An aspartate sits at the edge of a largely hydrophobic, helical patch on the target, a site-specific DNA-methyltransferase (adenine-specific) from Pseudomonadota. Every structure and verdict here comes from computation, and no affinity has been measured.

Target sequence: MAQHAAAESRGAALAAFKKTFRELAPYKHRYEVFKDFVTMAACSLHNSLHKDPAREEEYLAIIAGYKKPDQEAFPKLMAHLVMALDSEPRDILGPLYMELEIANKDAGQFFTPPELSELMANLTFGDMLGRLDSQPFITAGEPACGGGGMILALVKVMTRAGHDPARKLWVQAIDVDRLAALMCYVQLSLWNVPAEIIVGNTLSWDIREVWYTPAHHMGLWKYRLRRTENSLEVEISATERPAHKTPPPEPTTPLTQRTPEPPAVKPSQLGFDF

Starting minibinder, 71 residues long: MSAAERFLERLRRGDGSITLFDLFKFAARLVEQGFNEESVDRYREAVDLFAENNGIPPTESSFRIFFPPIR

The two are predicted to dock like this:
Amino acid sequence: MAQHAAAESRGAALAAFKKTFRELAPYKHRYEVFKDFVTMAACSLHNSLHKDPAREEEYLAIIAGYKKPDQEAFPKLMAHLVMALDSEPRDILGPLYMELEIANKDAGQFFTPPELSELMANLTFGDMLGRLDSQPFITAGEPACGGGGMILALVKVMTRAGHDPARKLWVQAIDVDRLAALMCYVQLSLWNVPAEIIVGNTLSWDIREVWYTPAHHMGLWKYRLRRTENSLEVEISATERPAHKTPPPEPTTPLTQRTPEPPAVKPSQLGFDF
Amino acid sequence: MSAAERFLERLRRGDGSITLFDLFKFAARLVEQGFNEESVDRYREAVDLFAENNGIPPTESSFRIFFPPIR
């Protein structure tokens, strides 16, 4: 009953999102409009609690490229996304992104099904939750985060176990693709996940941007991470640093290019920008 | 008292159980009702109260994601 009703509510919100998005700015490429939406949402969420003039400037530069009726449609897109996410922690933006890229690709190869993500999370995070018996929180790394699907599956597992992720989980999420990293940022921010999202490649030490979710600031994680003398690190994927290689971009499935080869997360990035 | 008024009253009382996601859901409901000065005022009040309850300075950027700048 509740599970069935939640799936129907999410479906209605997704349909509303797609309808609004399809009608928004028909004079612009659909991929560009999606990227602009995600970027503006990320800038606004970032500046909700921690003002950054650069994020403000980026928001204003993007929205200035839209006609006034279309400017007013972006809040509606955001509202539909919020309502779609309300049912449960889940990657909503990743599948939408892949649908927009597909003209002639195998759709079933582009994202991890939610059921598989949840299964993998249960298998991967069982020992992680046991650590909360002896430590106040867990730090976790995701070296190729995509839209944050595995992180949101972890959040779901933690919540079902009676733990509050905003208090007991801190995440470092990394992706070389800015749009993927910002999709992760938006969804984690909306789900109140304390996180540092890095746009870059940790194997080459190419850190282009660092984004902190609102929950990172609200939970005072800058201080909590410093005050903890023990490293409380959990790898969401077991990572072999030398084996991580991201193939060059090409006309292939985004999931293939975003499937992490296991890199090690660089410890010096935790709490660096406090 | 409407649902929106009940939510604002919870914020005025300093209800610590209200999350940032609850605030965004409230904003989503206001957007569904349309953009008018009452909805903008209600959202601004909610953001200010939420920030105050959490010891956080309000920012102009939160206002923009859900409502266009006031002319």

That aspartate is target D86, which forms a salt bridge with binder K25. Binder helix 2 lies along target P75 to D86, while helix 4 reaches target S44, S48 and Y59. Each mutant is built on the current lead, the best binder so far, and compared with it.

Problem: What follows from E32K/S61R, which adds positive charge to helices 2 and 4?

Solution: Predicted binding is about the same, so the starting design stays. K32 loses a faint contact with target M83. R61 only grazes target N47 and S48, giving up serine's hydrogen bond to target E56, which appears dispensable.

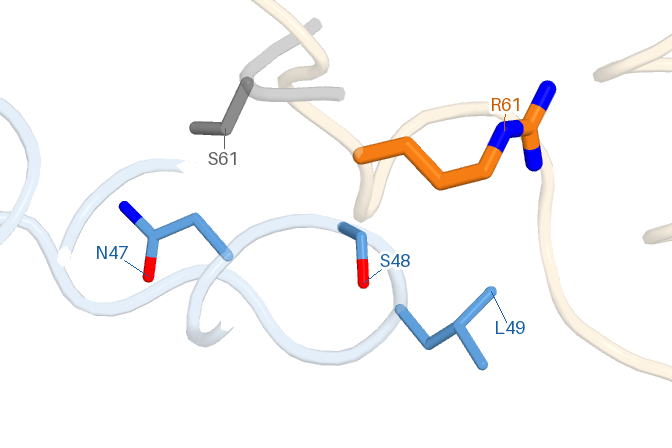
S61R near target N47, S48 and L49, with the old binder laid onto the new pose, the old side chain gray, the new one orange and target residues blue. Throughout, dashed lines are the polar contacts of just the one model drawn; the discussion ignores those that don't recur across predictions.

Problem: How does V31D/R71Q fare, changing helix 2 and the C-terminus?

Solution: It is strongly disfavored by the calculation and is dropped. V31 rests against target P75, K76 and A79, whereas R71 has no stable partner. The mutant cannot be placed reliably, but a plausible cause is the cost of burying a charge where valine fits.

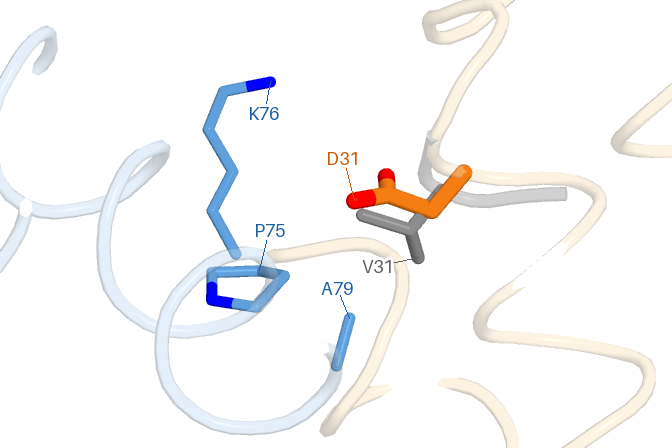
V31D beside target P75, K76 and A79.

Problem: What do aromatic rings do in I56W/R64F, in a loop and helix 4 respectively?

Solution: The score hardly moves, and neither is kept. Tryptophan meets target L49 and M218, as isoleucine does. F64 gives up the salt bridge to target E56 and the contacts with target Y59, while the binder's I65 backbone gains a possibly compensating hydrogen bond to target S44.

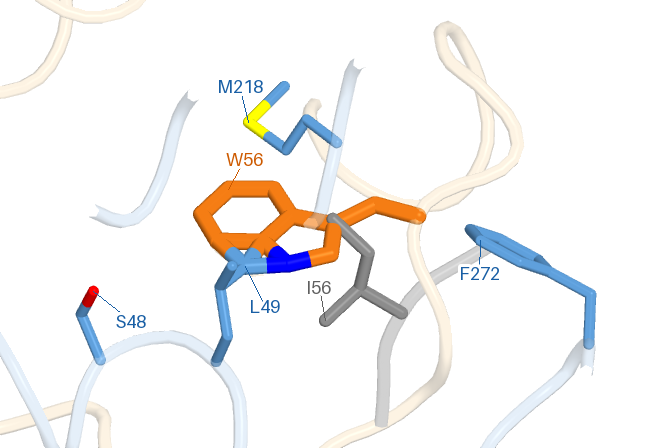
I56W among target S48, L49, M218 and F272.

Problem: And what if both rings go into helix 4, as S62Y/R64W?

Solution: The modelled interaction is essentially unchanged, and the current lead stays. Y62 still touches target S48 but lacks serine's hydrogen bond to its backbone. W64 retains target Y59 and trades the salt bridge for contact with target L60. Gains and losses may cancel.

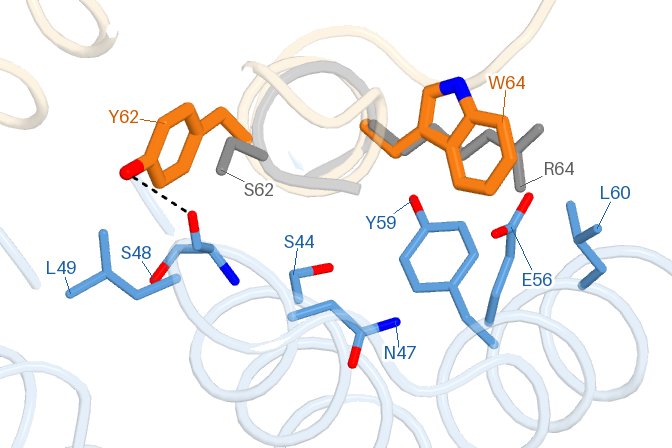
S62Y/R64W with target S48, E56, Y59 and L60.

Problem: How does helix 2 respond to A28I/R29K?

Solution: Predicted binding is weaker, and the pair is discarded. A28 nestles against target A79, V82 and M83, while R29 only brushes that methionine. No trustworthy pose emerges for the mutant, so crowding by the branched isoleucine remains an inference.

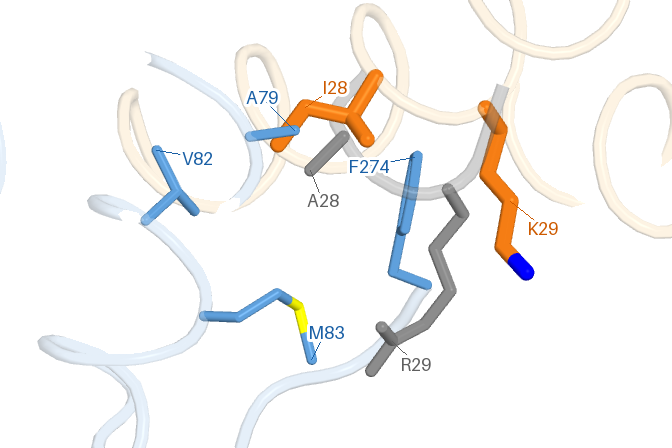
A28I/R29K near target A79, V82 and M83.

Problem: What happens when E32L/R64Q removes a charge from each of helices 2 and 4?

Solution: The calculation favors this mutant, which becomes the current lead. L32 lies against target A79 and H80, apparently extending the hydrophobic face where glutamate contributes little. Q64 keeps its contacts with target Y59 without the salt bridge to target E56. Either mutation could supply the gain.

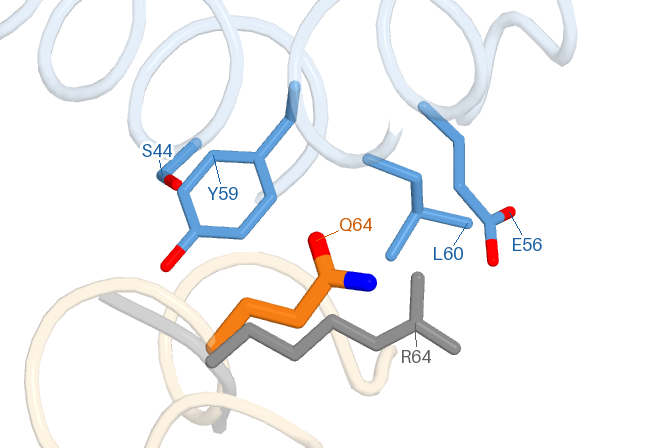
R64Q beside target E56, Y59 and L60.

Problem: What is the effect of T19Y/K25Q, just before and within helix 2?

Solution: The mutant is inferior by the score and is set aside. Position 19 only grazes target N192 with either side chain. Q25 touches target F272 but loses the salt bridge to target D86, and binder F21 loses target D86 and W191. This loosening may explain the decline.

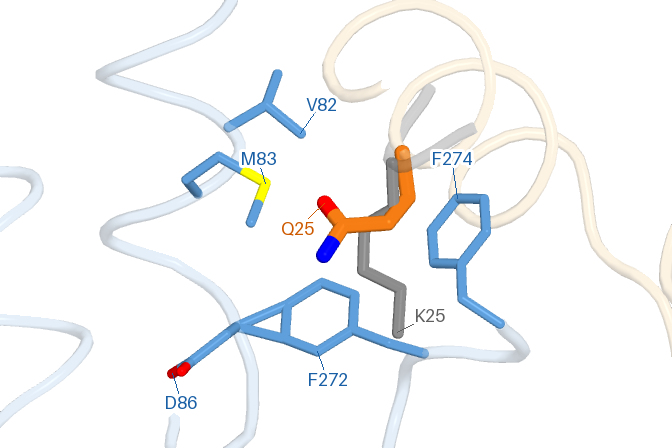
K25Q with target V82, D86 and F272.

Problem: Where does F21Y/K25L, on successive turns of helix 2, leave the design?

Solution: The modelled interaction gets weaker, so neither mutation stays. Y21 hydrogen-bonds to target D86 but gives up phenylalanine's packing against target L85, L190 and W191. L25 touches target M83 and D86 yet cannot pair with a charge. The new hydrogen bonds seem insufficient repayment.

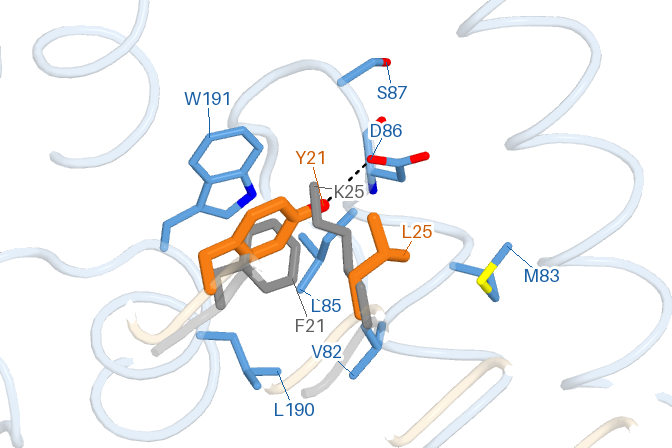
F21Y/K25L among target M83, L85, D86, L190 and W191.

Problem: What about F21R/F35M, in helix 2 and the following loop?

Solution: Predicted binding is stronger, making this the current lead. R21 forms a salt bridge with target D86, hydrogen-bonds to its backbone and lies against target W191 and N192. A long side chain with a charged tip plausibly suits this border between oily and acidic surfaces. M35 reaches target P75, which F35 no longer holds, so credit cannot be separated.

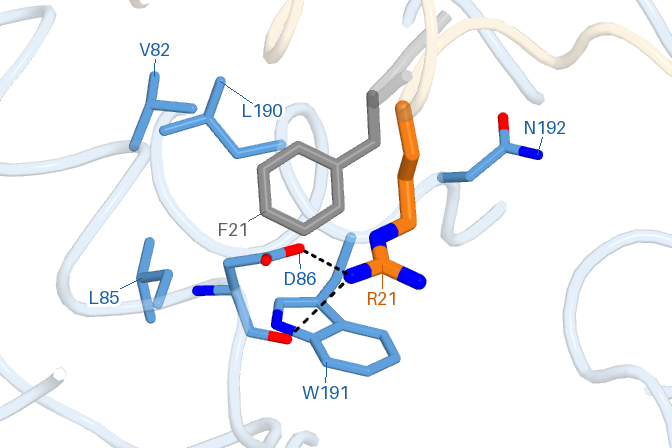
F21R beside target D86, W191 and N192.

Problem: How does R21F/V31L, a reversion and an enlargement in helix 2, compare?

Solution: The calculation disfavors it, and the current lead stands. F21 regains its hydrophobic contacts but forfeits arginine's polar bonds to target D86. L31 loses target A79, the pose shifts, and binder Q64 leaves target Y59. The result is consistent with a preference for arginine, without isolating it.

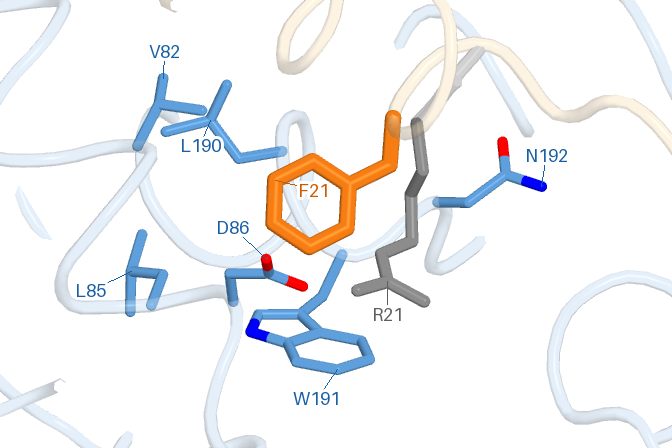
R21F with target L85, D86, L190 and W191.

Problem: What comes of M35G/S62L, which trims a loop side chain and enlarges one in helix 4?

Solution: This mutant is superior by the score and becomes the current lead. G35 gives up target P75, but L62 settles against target S48, which serine by now only skims. Binder S61, I65 and I70 gain contacts with target S48, L45 and K68 respectively, suggesting a better-seated C-terminal region, though either mutation may be responsible.

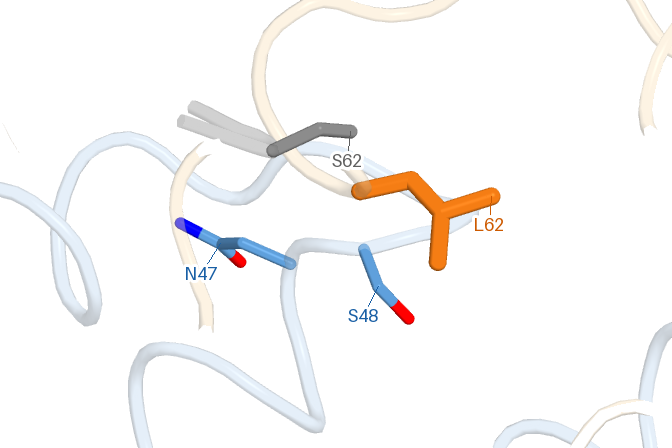
S62L next to target N47 and S48.

Problem: How do phenylalanines in helices 3 and 4, A51F/I65F, perform?

Solution: Predicted binding weakens, and both are rejected. F51 finds target L49, where alanine has no lasting contact. F65 leaves target L45 and S48 for M40, A41, Y59 and M78, while binder S61, F66 and I70 lose contacts. The ring may be displacing its neighbors.

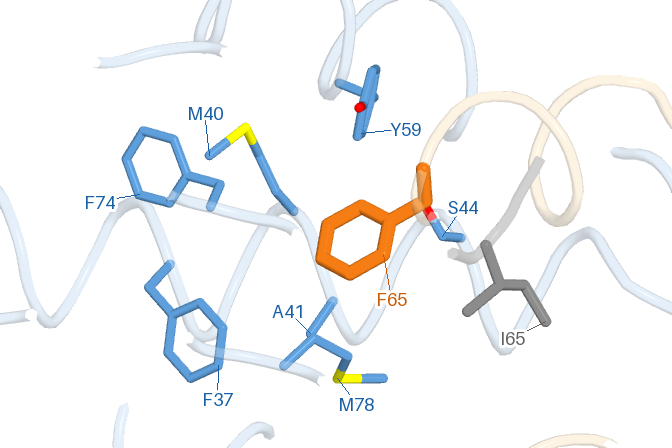
I65F among target M40, A41, S44, Y59 and M78.

Problem: What results from F24Y/Q64R, adding a hydroxyl in helix 2 and restoring a charge in helix 4?

Solution: The modelled interaction is weaker, leaving the current lead in place. Y24 keeps target L45 and L190 and adds V82. R64 recovers the salt bridge to target E56, where glutamine now lacks a steady partner. These apparent gains do not explain the outcome.

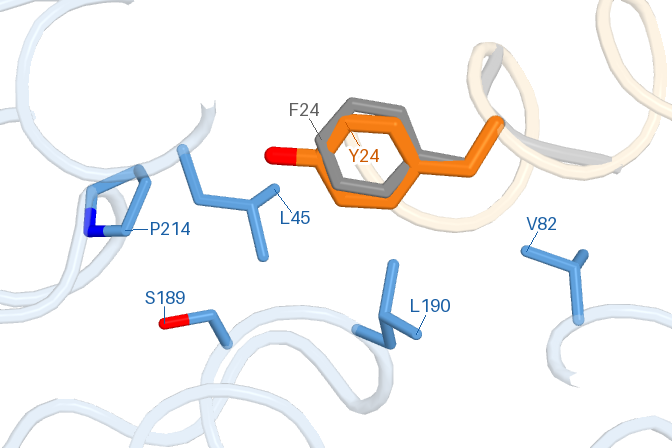
F24Y near target L45, V82 and L190.

Problem: How does K25N/V31L in helix 2 turn out?

Solution: The calculation finds little difference, and the pair is not adopted. L31 retains only target P75. N25 keeps target V82 but loses D86, with which binder R29 now forms a salt bridge, perhaps covering the loss.

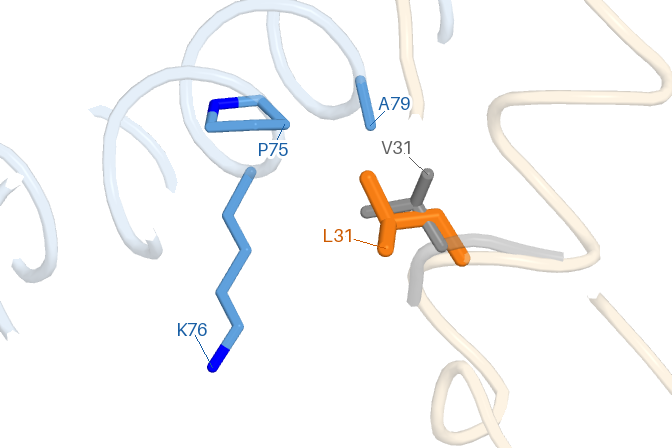
V31L beside target P75, K76 and A79.

Problem: What does Q64R/I65F do at adjacent positions in helix 4?

Solution: It is disfavored by the calculation and goes no further. R64 pairs with target E56 and touches Y59. F65 again abandons target L45 and S48, and binder S61 also loses target S48, repeating a pattern that suggests poorer seating.

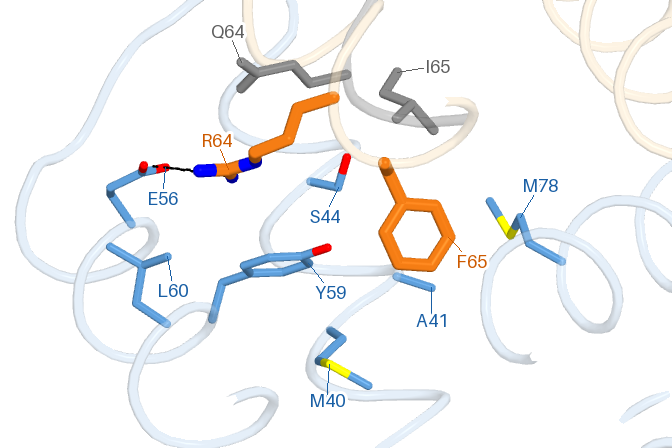
Q64R/I65F with target A41, S44, E56, Y59 and M78.

Problem: What is the verdict on F24Y/S61A, in helices 2 and 4?

Solution: Predicted binding holds level, so the current lead remains. Y24 again adds target V82, and A61 touches target S48 as serine does. Tyrosine seems tolerable, which casts suspicion on Q64R in the earlier pairing.

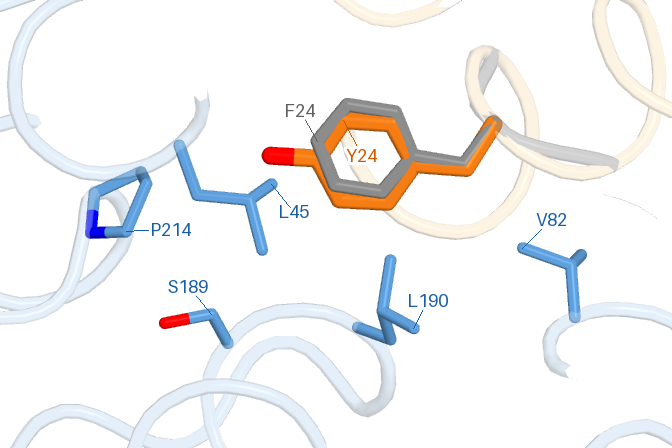
F24Y among target L45, V82, S189 and L190.

Problem: What happens when I56F/I65F replaces isoleucines in a loop and helix 4?

Solution: The modelled interaction gets far weaker, and the mutant is discarded. F56 trades target L49 for M218, while F65 trades target L45 and S48 for A41 and M78. Releasing the same stretch of target at both positions may account for the large drop.

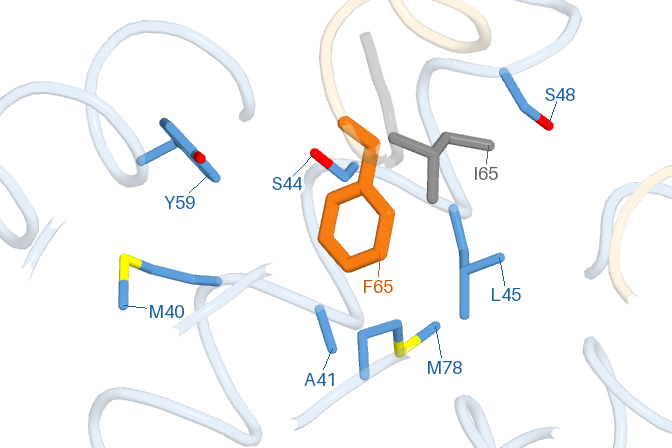
I65F near target A41, S44, L45, S48 and M78.

The best design overall carries F21R/E32L/F35G/S62L/R64Q. It is far superior to the start by the score, and its interface is predicted with confidence.

Final sequence: MSAAERFLERLRRGDGSITLRDLFKFAARLVLQGGNEESVDRYREAVDLFAENNGIPPTESLFQIFFPPIR

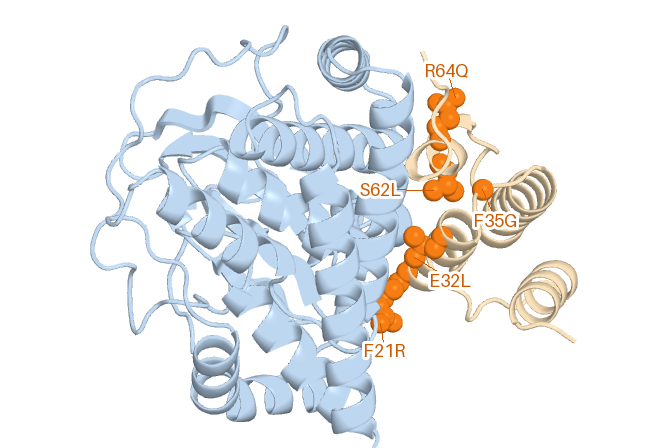
The whole final complex, with the target pale blue, the binder pale orange and side chains that differ from the start as orange spheres.

The predictions favor a hydrophobic helix 2 face with positive charge beside target D86, supplied by binder R21 and K25. That face uses an aromatic ring at 24 against target L45 and L190, a small side chain at 28, valine at 31 against target P75 and A79, and leucine at 32 against target A79 and H80.

Around target L45, S48 and L49, they favor aliphatic side chains: binder I56, L62 and I65. Neutral glutamine suits position 64, whose salt bridge appears unnecessary, and position 35 can do without a side chain.

Because mutations come in pairs, individual preferences are inferences. With that caution, the calculations argue against aspartate at 31, bulk at 28, phenylalanine at 65, a return to arginine at 64, and leaving target D86 without a positive partner.